The site on this Lactococcus ArsR/SmtB family metalloregulator posed a problem of mixed chemistry: a binder had to cover helices rich in leucine, isoleucine and methionine while accommodating the charged and polar side chains among them. All structures and binding outcomes here were computed, and none came from an experiment.

Target: MDLKTQFSDLTGFLQALGNTNRQDIIMALLDNLSCEGLRVEEIAHKINLSRPATSHHLKVLKSVNMVDFKREGTKNHYYLTHNTENIKRLKDLLDNTLEIMEEKS

Starting minibinder: NNSDPDDPNGGFTPEEKQLVRFLIILLELALESAREDPEAGIELAKLVRALLPPGMKPVVIRYIDDIIEAMKEGDFDKAVKLTVEFYNFVKNN

Here is the predicted structure of the unmutated complex.
């Protein structure tokens, strides 16, 4: 529950979210109204990035549970996961940070 | 000064863009939380609002407040649409 441990637990998650290309990917998936997700080449086109680079970023996002995929035909379709574990940890970190700031004012 | 909140020629500095884009990603996380627990999602969105430094462009404040209001109204589709619109506005300005 101390602040240092909360930051350490979230380092990989926050690093994954701090990259501009990965932010573009998240927003492209959020904007996608299809329940089937997007293929890597569709994402790469939307964010103007090569397919290999896009695939790498998707692997990073998957490693922190921001995205997942399901196979549709011969291709994987990526979608945003509803990962509440890291969101809950982030909310706790922000709550504790603001509480400390209010106590010191 | 209640200047144009939709100033298409108003530029964000690179540091403002980086900060605001990250705050928008946190708003996306709030939307994902709201799918299962609307109160938790709204609470996280309010924390994002509290993180805004003084002197942010009025358009940023307006977007965040509108997104929070849409979440409070239970209008998840509107909140998502506004979040995407906000991101694209910052990216393009």
């Amino acid at each position: 529950m101390d602040l240092k441990t909360q930051f350490s637990d979230l380092t990989g998650f926050l690093q994954a979210l701090g990259n501009t290309n990965r932010q573009d990917i998240i927003m492209a998936l959020l904007d996608n109204l299809s329940c089937e997700g997007l293929r890597v080449e569709e994402i790469a086109h939307k964010i103007n990035l090569s397919r290999p680079a896009t695939s790498h970023h998707l692997k990073v996002l998957k490693s922190v549970n921001m995205v997942d995929f399901k196979r549709e035909g011969t291709k994987n379709h990526y979608y945003l996961t509803h990962n509440t574990e890291n969101i809950k940890r982030l909310k706790d970190l922000l709550d504790n940070t603001l509480e400390i700031m209010e106590e010191k004012s | 000064n209640n200047s144009d909140p939709d100033d298409p020629n108003g530029g964000f500095t690179p540091e403002e863009k980086q900060l605001v884009r990250f705050l928008i990603i946190l708003l996306e996380l709030a939307l994902e939380s709201a799918r299962e627990d609307p109160e938790a999602g709204i609470e996280l969105a309010k924390l994002v609002r509290a993180l805004l430094p003084p002197g942010m462009k009025p358009v940023v404040i307006r977007y965040i407040d509108d997104i929070i209001e849409a979440m409070k109204e239970g209008d998840f589709d509107k909140a998502v649409k506004l979040t995407v619109e906000f991101y694209n506005f910052v990216k393009n300005n």

Each step altered the template, meaning the best design up to that point. Residues belong to the binder unless labelled as the target's.

## Step 1: Y87R

Y87, in helix 4, lay against target Q23, D24 and M27 and hydrogen-bonded to the aspartate's side chain and backbone. Placed in the template, Y87R seemed highly unfavorable to predicted binding. No reliable bound structure emerged. Although arginine could pair with an aspartate, it probably could not replace the ring's packing.

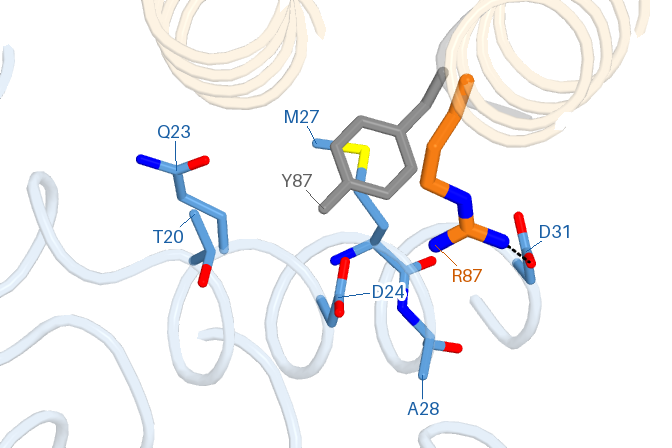
Y87R near target Q23, D24 and M27, with the old side chain gray, the new one orange and target residues blue. Here and below, any dashes link polar atoms that lie close in one sampled model; only those that persist from model to model count as bonds in the text.

## Step 2: L51V+T83Y

L51 in helix 2 touched target L94, and T83 in helix 4 touched target L30. L51V+T83Y appeared very detrimental to computed binding. The binder's placement became uncertain. Valine may have fallen short or tyrosine may have crowded the interface, but neither was tested alone.

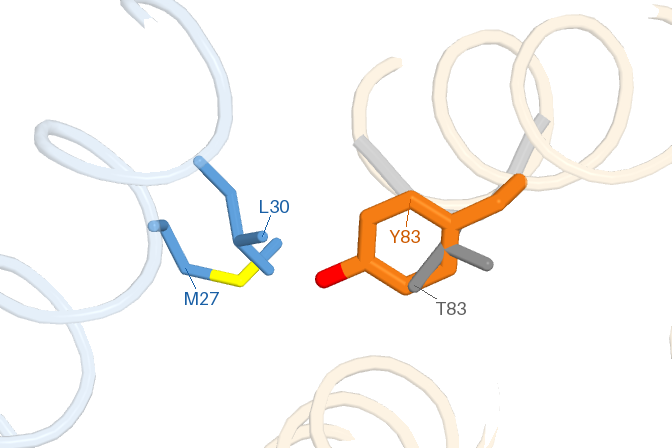
T83Y beside target M27 and L30.

## Step 3: E28I

E28, in helix 1, rested on target I26 and L30. The binder with E28I was predicted to underperform the template. Isoleucine kept both partners and added target M27, as did V84, but I24 and I25 lost that methionine and Y87 stopped packing against target D24. The branched side chain may have disturbed its neighbors' fit.

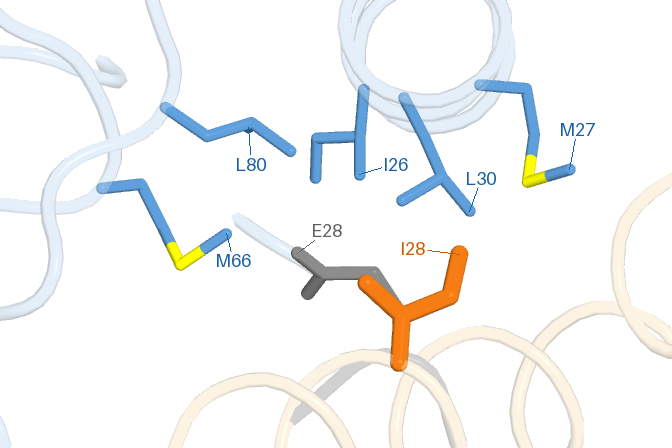
E28I among target I26, M27 and L30.

## Step 4: R21H+K91Y

R21 in helix 1 grazed target T20 and Q23, while K91 in helix 4 formed a salt bridge with target D24. Carrying R21H+K91Y, the modelled complex appeared far less stable than the template's. Its geometry was unresolved. Loss of the salt bridge was a plausible cause, though histidine may have contributed.

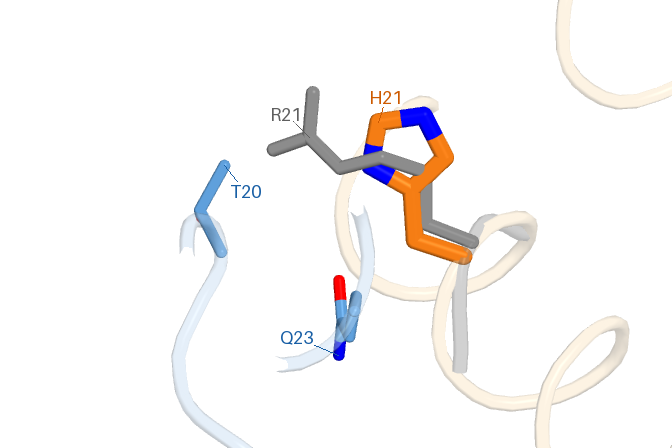
R21H, overlaid on the template's pose, near target T20 and Q23.

## Step 5: K91F

K91F alone replaced the lysine paired with target D24. The predicted verdict was a large loss. No dependable pose was found. Both aromatic replacements removed the positive charge, suggesting that the target aspartate needed its ionic partner.

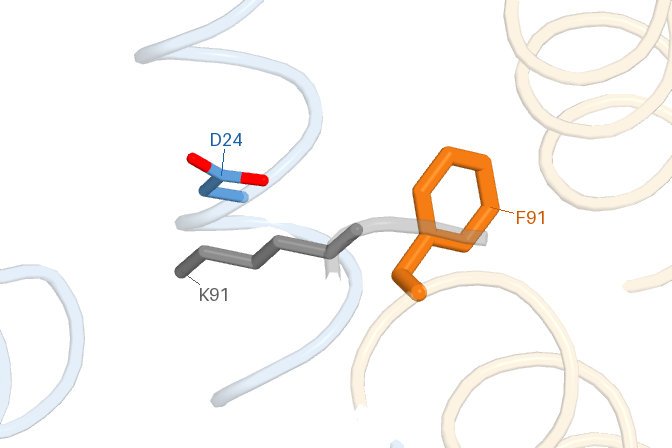
Binder K91F opposite target D24.

## Step 6: I25T+L29V

In helix 1, I25 sat among target L17, Q23, I26 and M27, and L29 met target F13, M66 and I87. In the template, I25T+L29V seemed strongly unfavorable to modelled binding. The binder could not be placed with confidence. Both changes removed nonpolar bulk, perhaps leaving this oily patch underfilled.

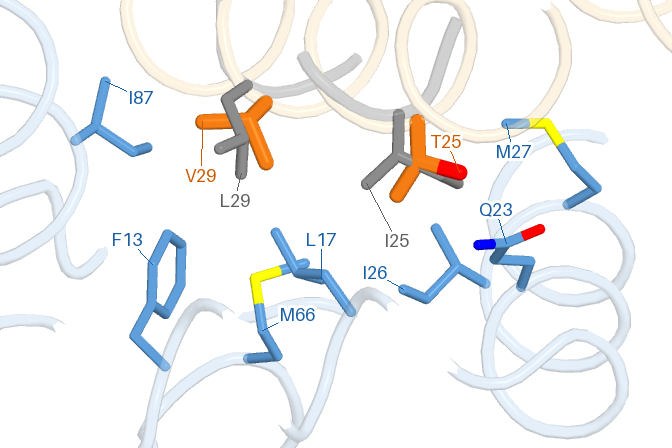
I25T+L29V with target F13, L17, I26, M27, M66 and I87.

## Step 7: L29V+V80I

L29, the partner of target F13, M66 and I87, was changed together with V80, which touched target L30 from helix 4. L29V+V80I appeared detrimental to predicted binding. I80 retained its contact, whereas V29 no longer reached target F13. That pointed to the shorter valine without isolating it.

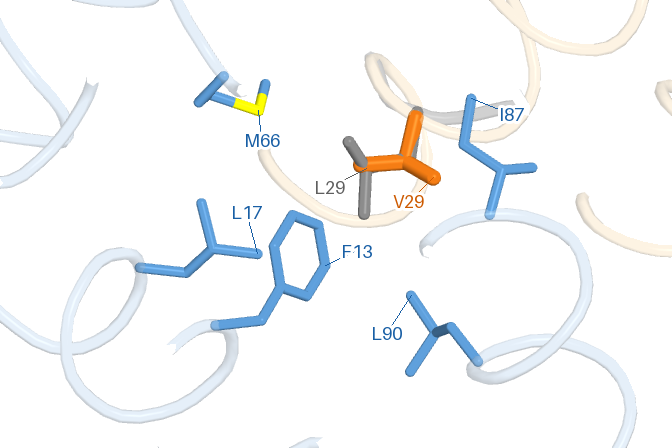
L29V near target F13, M66 and I87.

## Step 8: I25F

I25F put a ring where isoleucine had fitted against target L17, Q23, I26 and M27. This binder was predicted to fall far behind the template. It had no well-defined bound arrangement, possibly because the space was too tight for phenylalanine.

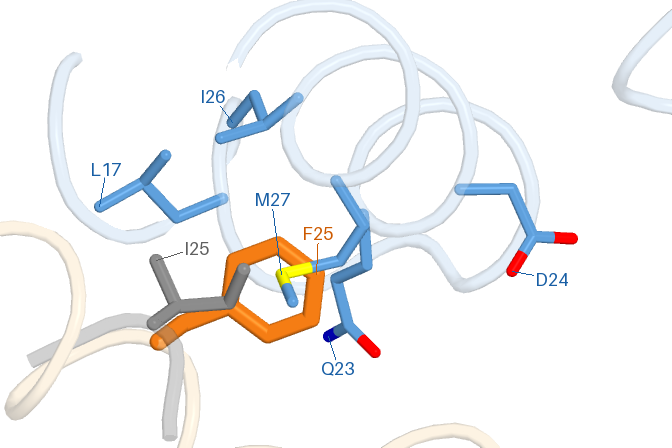
I25F among target L17, Q23, I26 and M27.

## Step 9: E32K

E32, in helix 1, hydrogen-bonded to target H82. Carrying E32K, the computed complex appeared about as stable as before, and the template stayed unchanged. Lysine hydrogen-bonded to the backbone of target T81 and lay along target H82 and I87. Negative charge here was apparently dispensable.

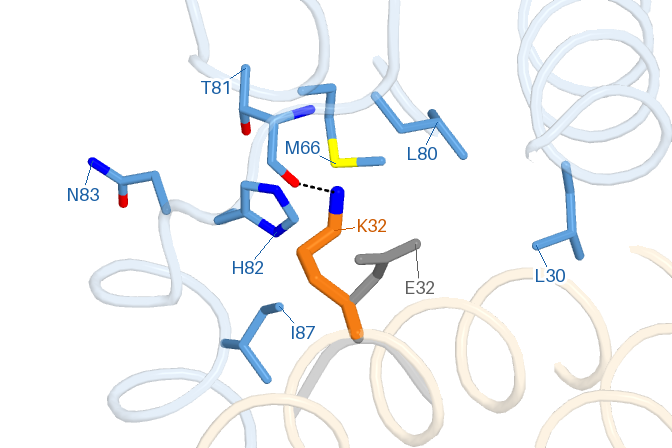
E32K near target T81, H82 and I87.

## Step 10: L26V+L47K

L26 in helix 1 brushed target L90, and L47 in helix 2 covered target L94 and L98. For L26V+L47K, the computed verdict was a loss. V26 had no lasting target contact. K47 kept the leucine's partners and added a salt bridge to target D95, and F22 reached target L14. These additions may not have repaid shortening position 26 or partly burying a charge.

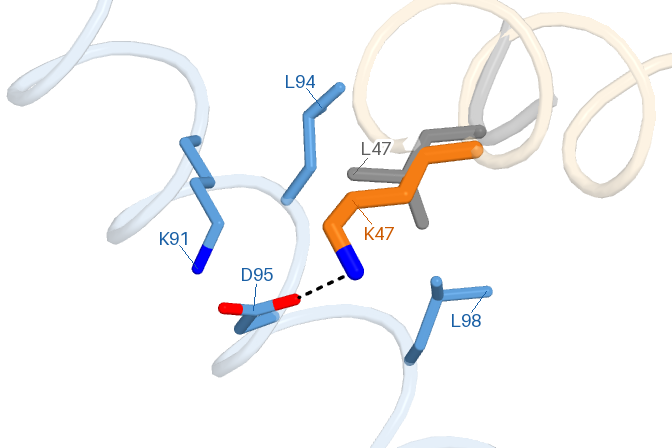
L47K beside target L94, D95 and L98.

## Step 11: R21N

R21 had only glancing contact with target T20 and Q23. Placed in the template, R21N seemed unfavorable to predicted binding. Asparagine still skimmed target Q23, and I25 lost target M27. Such small shifts did not clearly explain the result.

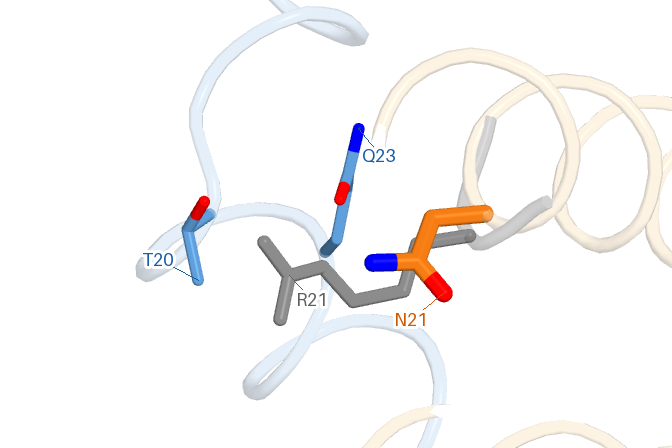
R21N near target T20 and Q23.

## Step 12: F22P

F22, in helix 1, leaned on target L17. F22P appeared severely detrimental to modelled binding. No trustworthy pose remained. Proline lacks the backbone amide hydrogen used in helical bonding, so it probably distorted the helix besides removing the aromatic contact.

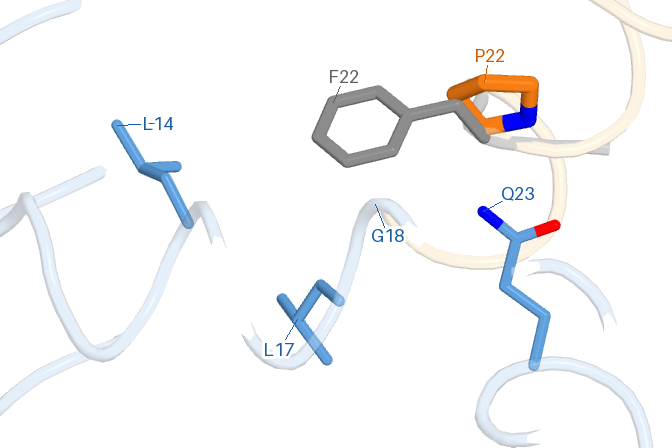
F22P near target L14, L17 and G18.

## Step 13: F22I

F22I exchanged the same ring on target L17 for a branched aliphatic group. The resulting binder was predicted to underperform the template. Isoleucine only brushed target L17, G18 and Q23, suggesting that hydrophobicity without the ring's reach was insufficient.

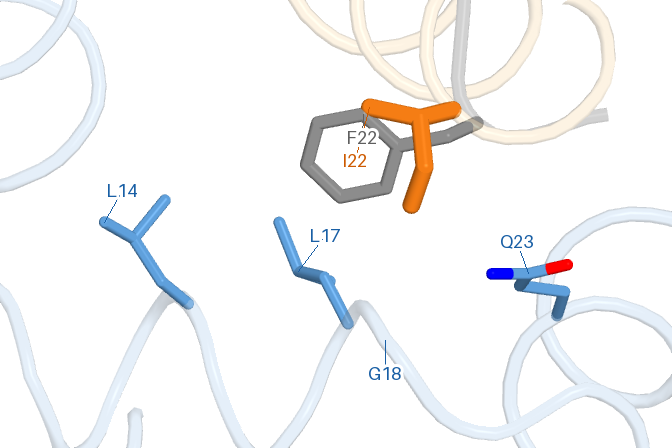
F22I beside target L17, G18 and Q23.

## Step 14: E32I

E32I removed the glutamate that hydrogen-bonded to target H82. Carrying it, the modelled complex appeared far more stable, and this design became the template. I32 packed against target L80 and I87. L26 engaged target L90 and L94, and L29 added target L17, while F22, I24 and I25 lost target L17, M27 and I26, respectively. A nonpolar side chain probably suited this patch better than either charge had.

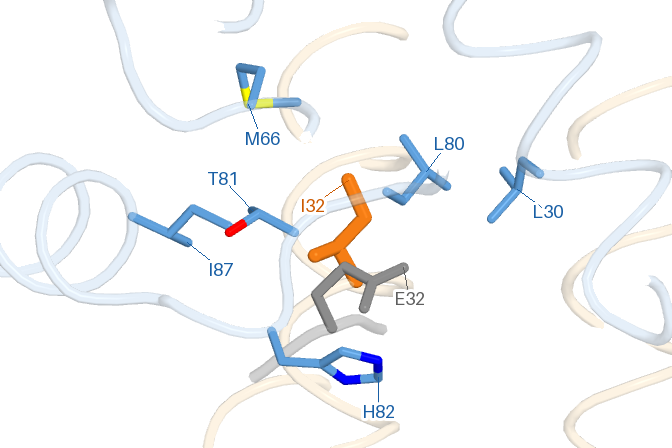
E32I with target L80, H82 and I87.

## Step 15: L26M+S33Q

In helix 1, L26 now rested on target L90 and L94, while S33 scarcely reached target T84 and I87. The predicted verdict on L26M+S33Q was a gain, and both changes entered the template. Q33 packed against both of serine's neighbors, while M26 kept only target L90. T83 settled against target L30, and R35 lost target L33. Glutamine's length may have helped, but the two effects could not be separated.

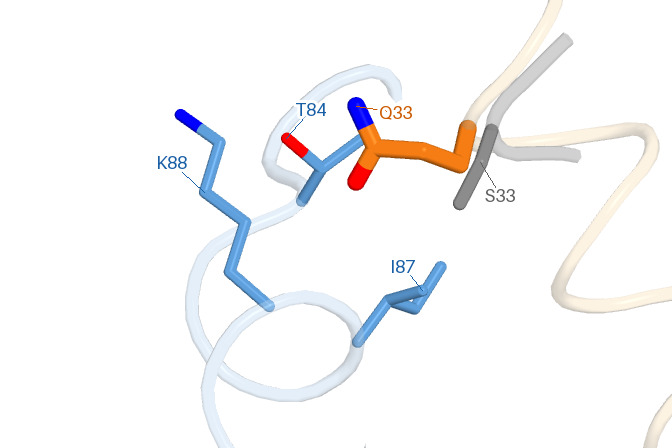
S33Q near target T84, I87 and K88.

## Step 16: R35Q+E43I

R35 in helix 1 hydrogen-bonded to the backbone of target L80 and T81, and E43 in helix 2 lay against target K91. In the template, R35Q+E43I seemed highly unfavorable to computed binding. Q35 bonded to target H82 instead, I43 stayed on target K91, and E36 gained a hydrogen bond to target T84. M26 shifted to target L94, while L29 lost target L17 and I32 lost target L80. Losing the backbone bonds, or the negative charge beside the lysine, may have loosened the packing.

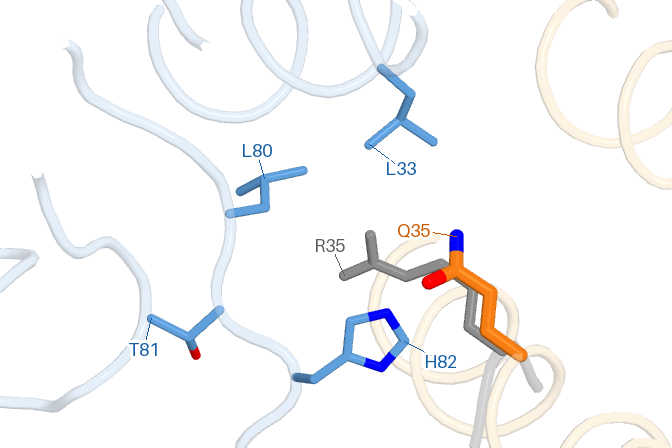
R35Q near target L80, T81 and H82.

## Step 17: Q33W+L51Y

Q33 touched target T84 and I87, and L51 touched target L94, L98 and M101. Q33W+L51Y appeared inconsequential for predicted binding and was not kept. W33 added target K88 and K91, the latter also reached by L47. Y51 traded target M101 for T97 and hydrogen-bonded to the backbone of target L94 and L98. The wider contact brought no evident benefit, though opposing effects could have cancelled.

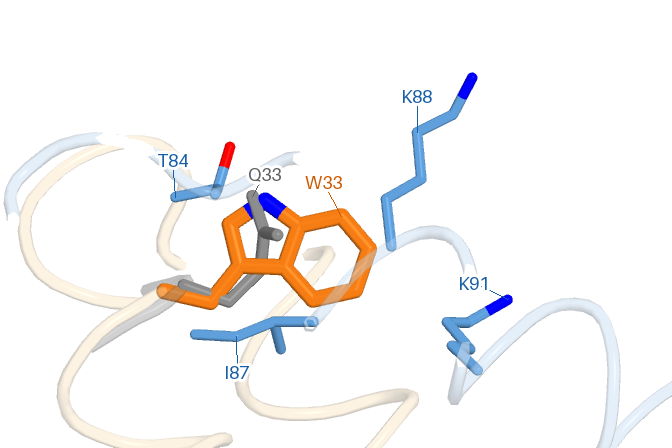
Q33W beside target T84, I87, K88 and K91.

## Step 18: E28D

E28 still lay against target I26 and L30. The binder with E28D was predicted to outbind the template and replaced it. Aspartate kept both contacts, I24 and I25 gained target M27, and M26 moved from target L90 to L94. Q33 lost target I87, and R35 lost its bond to target L80. The shorter acid may have let I24 and I25 settle onto the target methionine, the reverse of what followed E28I.

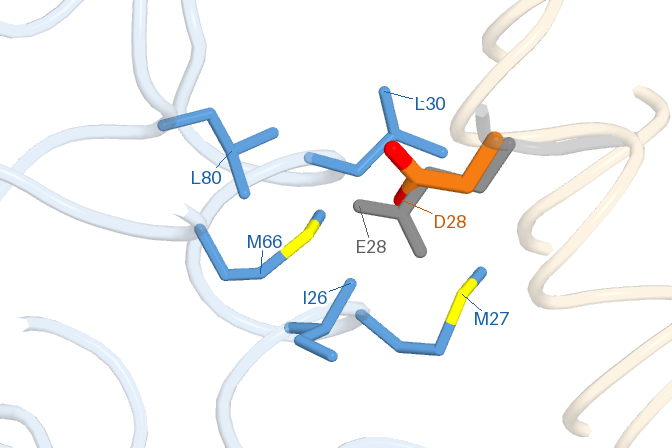
E28D among target I26, M27 and L30.

## The resulting design

The best design carried L26M+E28D+E32I+S33Q and was predicted to bind far better than the start, with a confidently modelled interface.

Final sequence: NNSDPDDPNGGFTPEEKQLVRFLIIMLDLALIQAREDPEAGIELAKLVRALLPPGMKPVVIRYIDDIIEAMKEGDFDKAVKLTVEFYNFVKNN

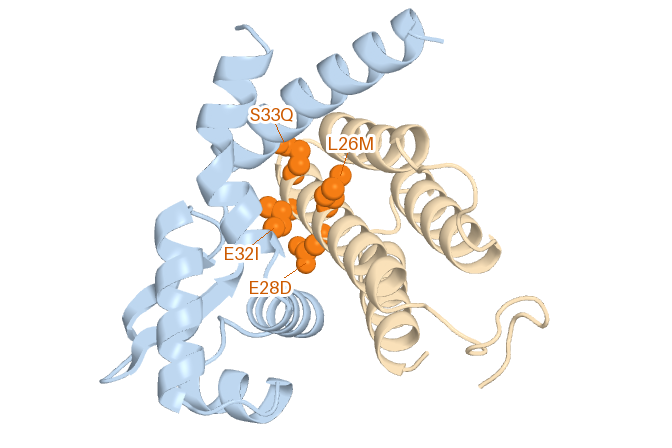
The whole final complex, with the target pale blue, the binder pale orange and side chains differing from the start as orange spheres.

The predictions favored a nonpolar face on helix 1: a ring at 22 against target L17, isoleucine at 25 against target I26 and M27, leucine at 29 reaching target F13, and isoleucine at 32 against target L80 and I87. Alongside these they preferred arginine at 21, a short acid at 28, and M26 with Q33 as a pair. Leucines at 47 and 51 covered the helix around target L94, and V80, T83 and V84 covered target L30. Polar anchors completed the interface, with Y87 and K91 on target D24, R35 on the backbone of target T81, and E43 opposite target K91.

The predictions argued against proline or isoleucine at 22, phenylalanine at 25, isoleucine at 28, and replacing either partner of target D24. On the less certain evidence of paired changes, they also disfavored shrinking the aliphatic side chains at the interface or giving up R35 and E43 together.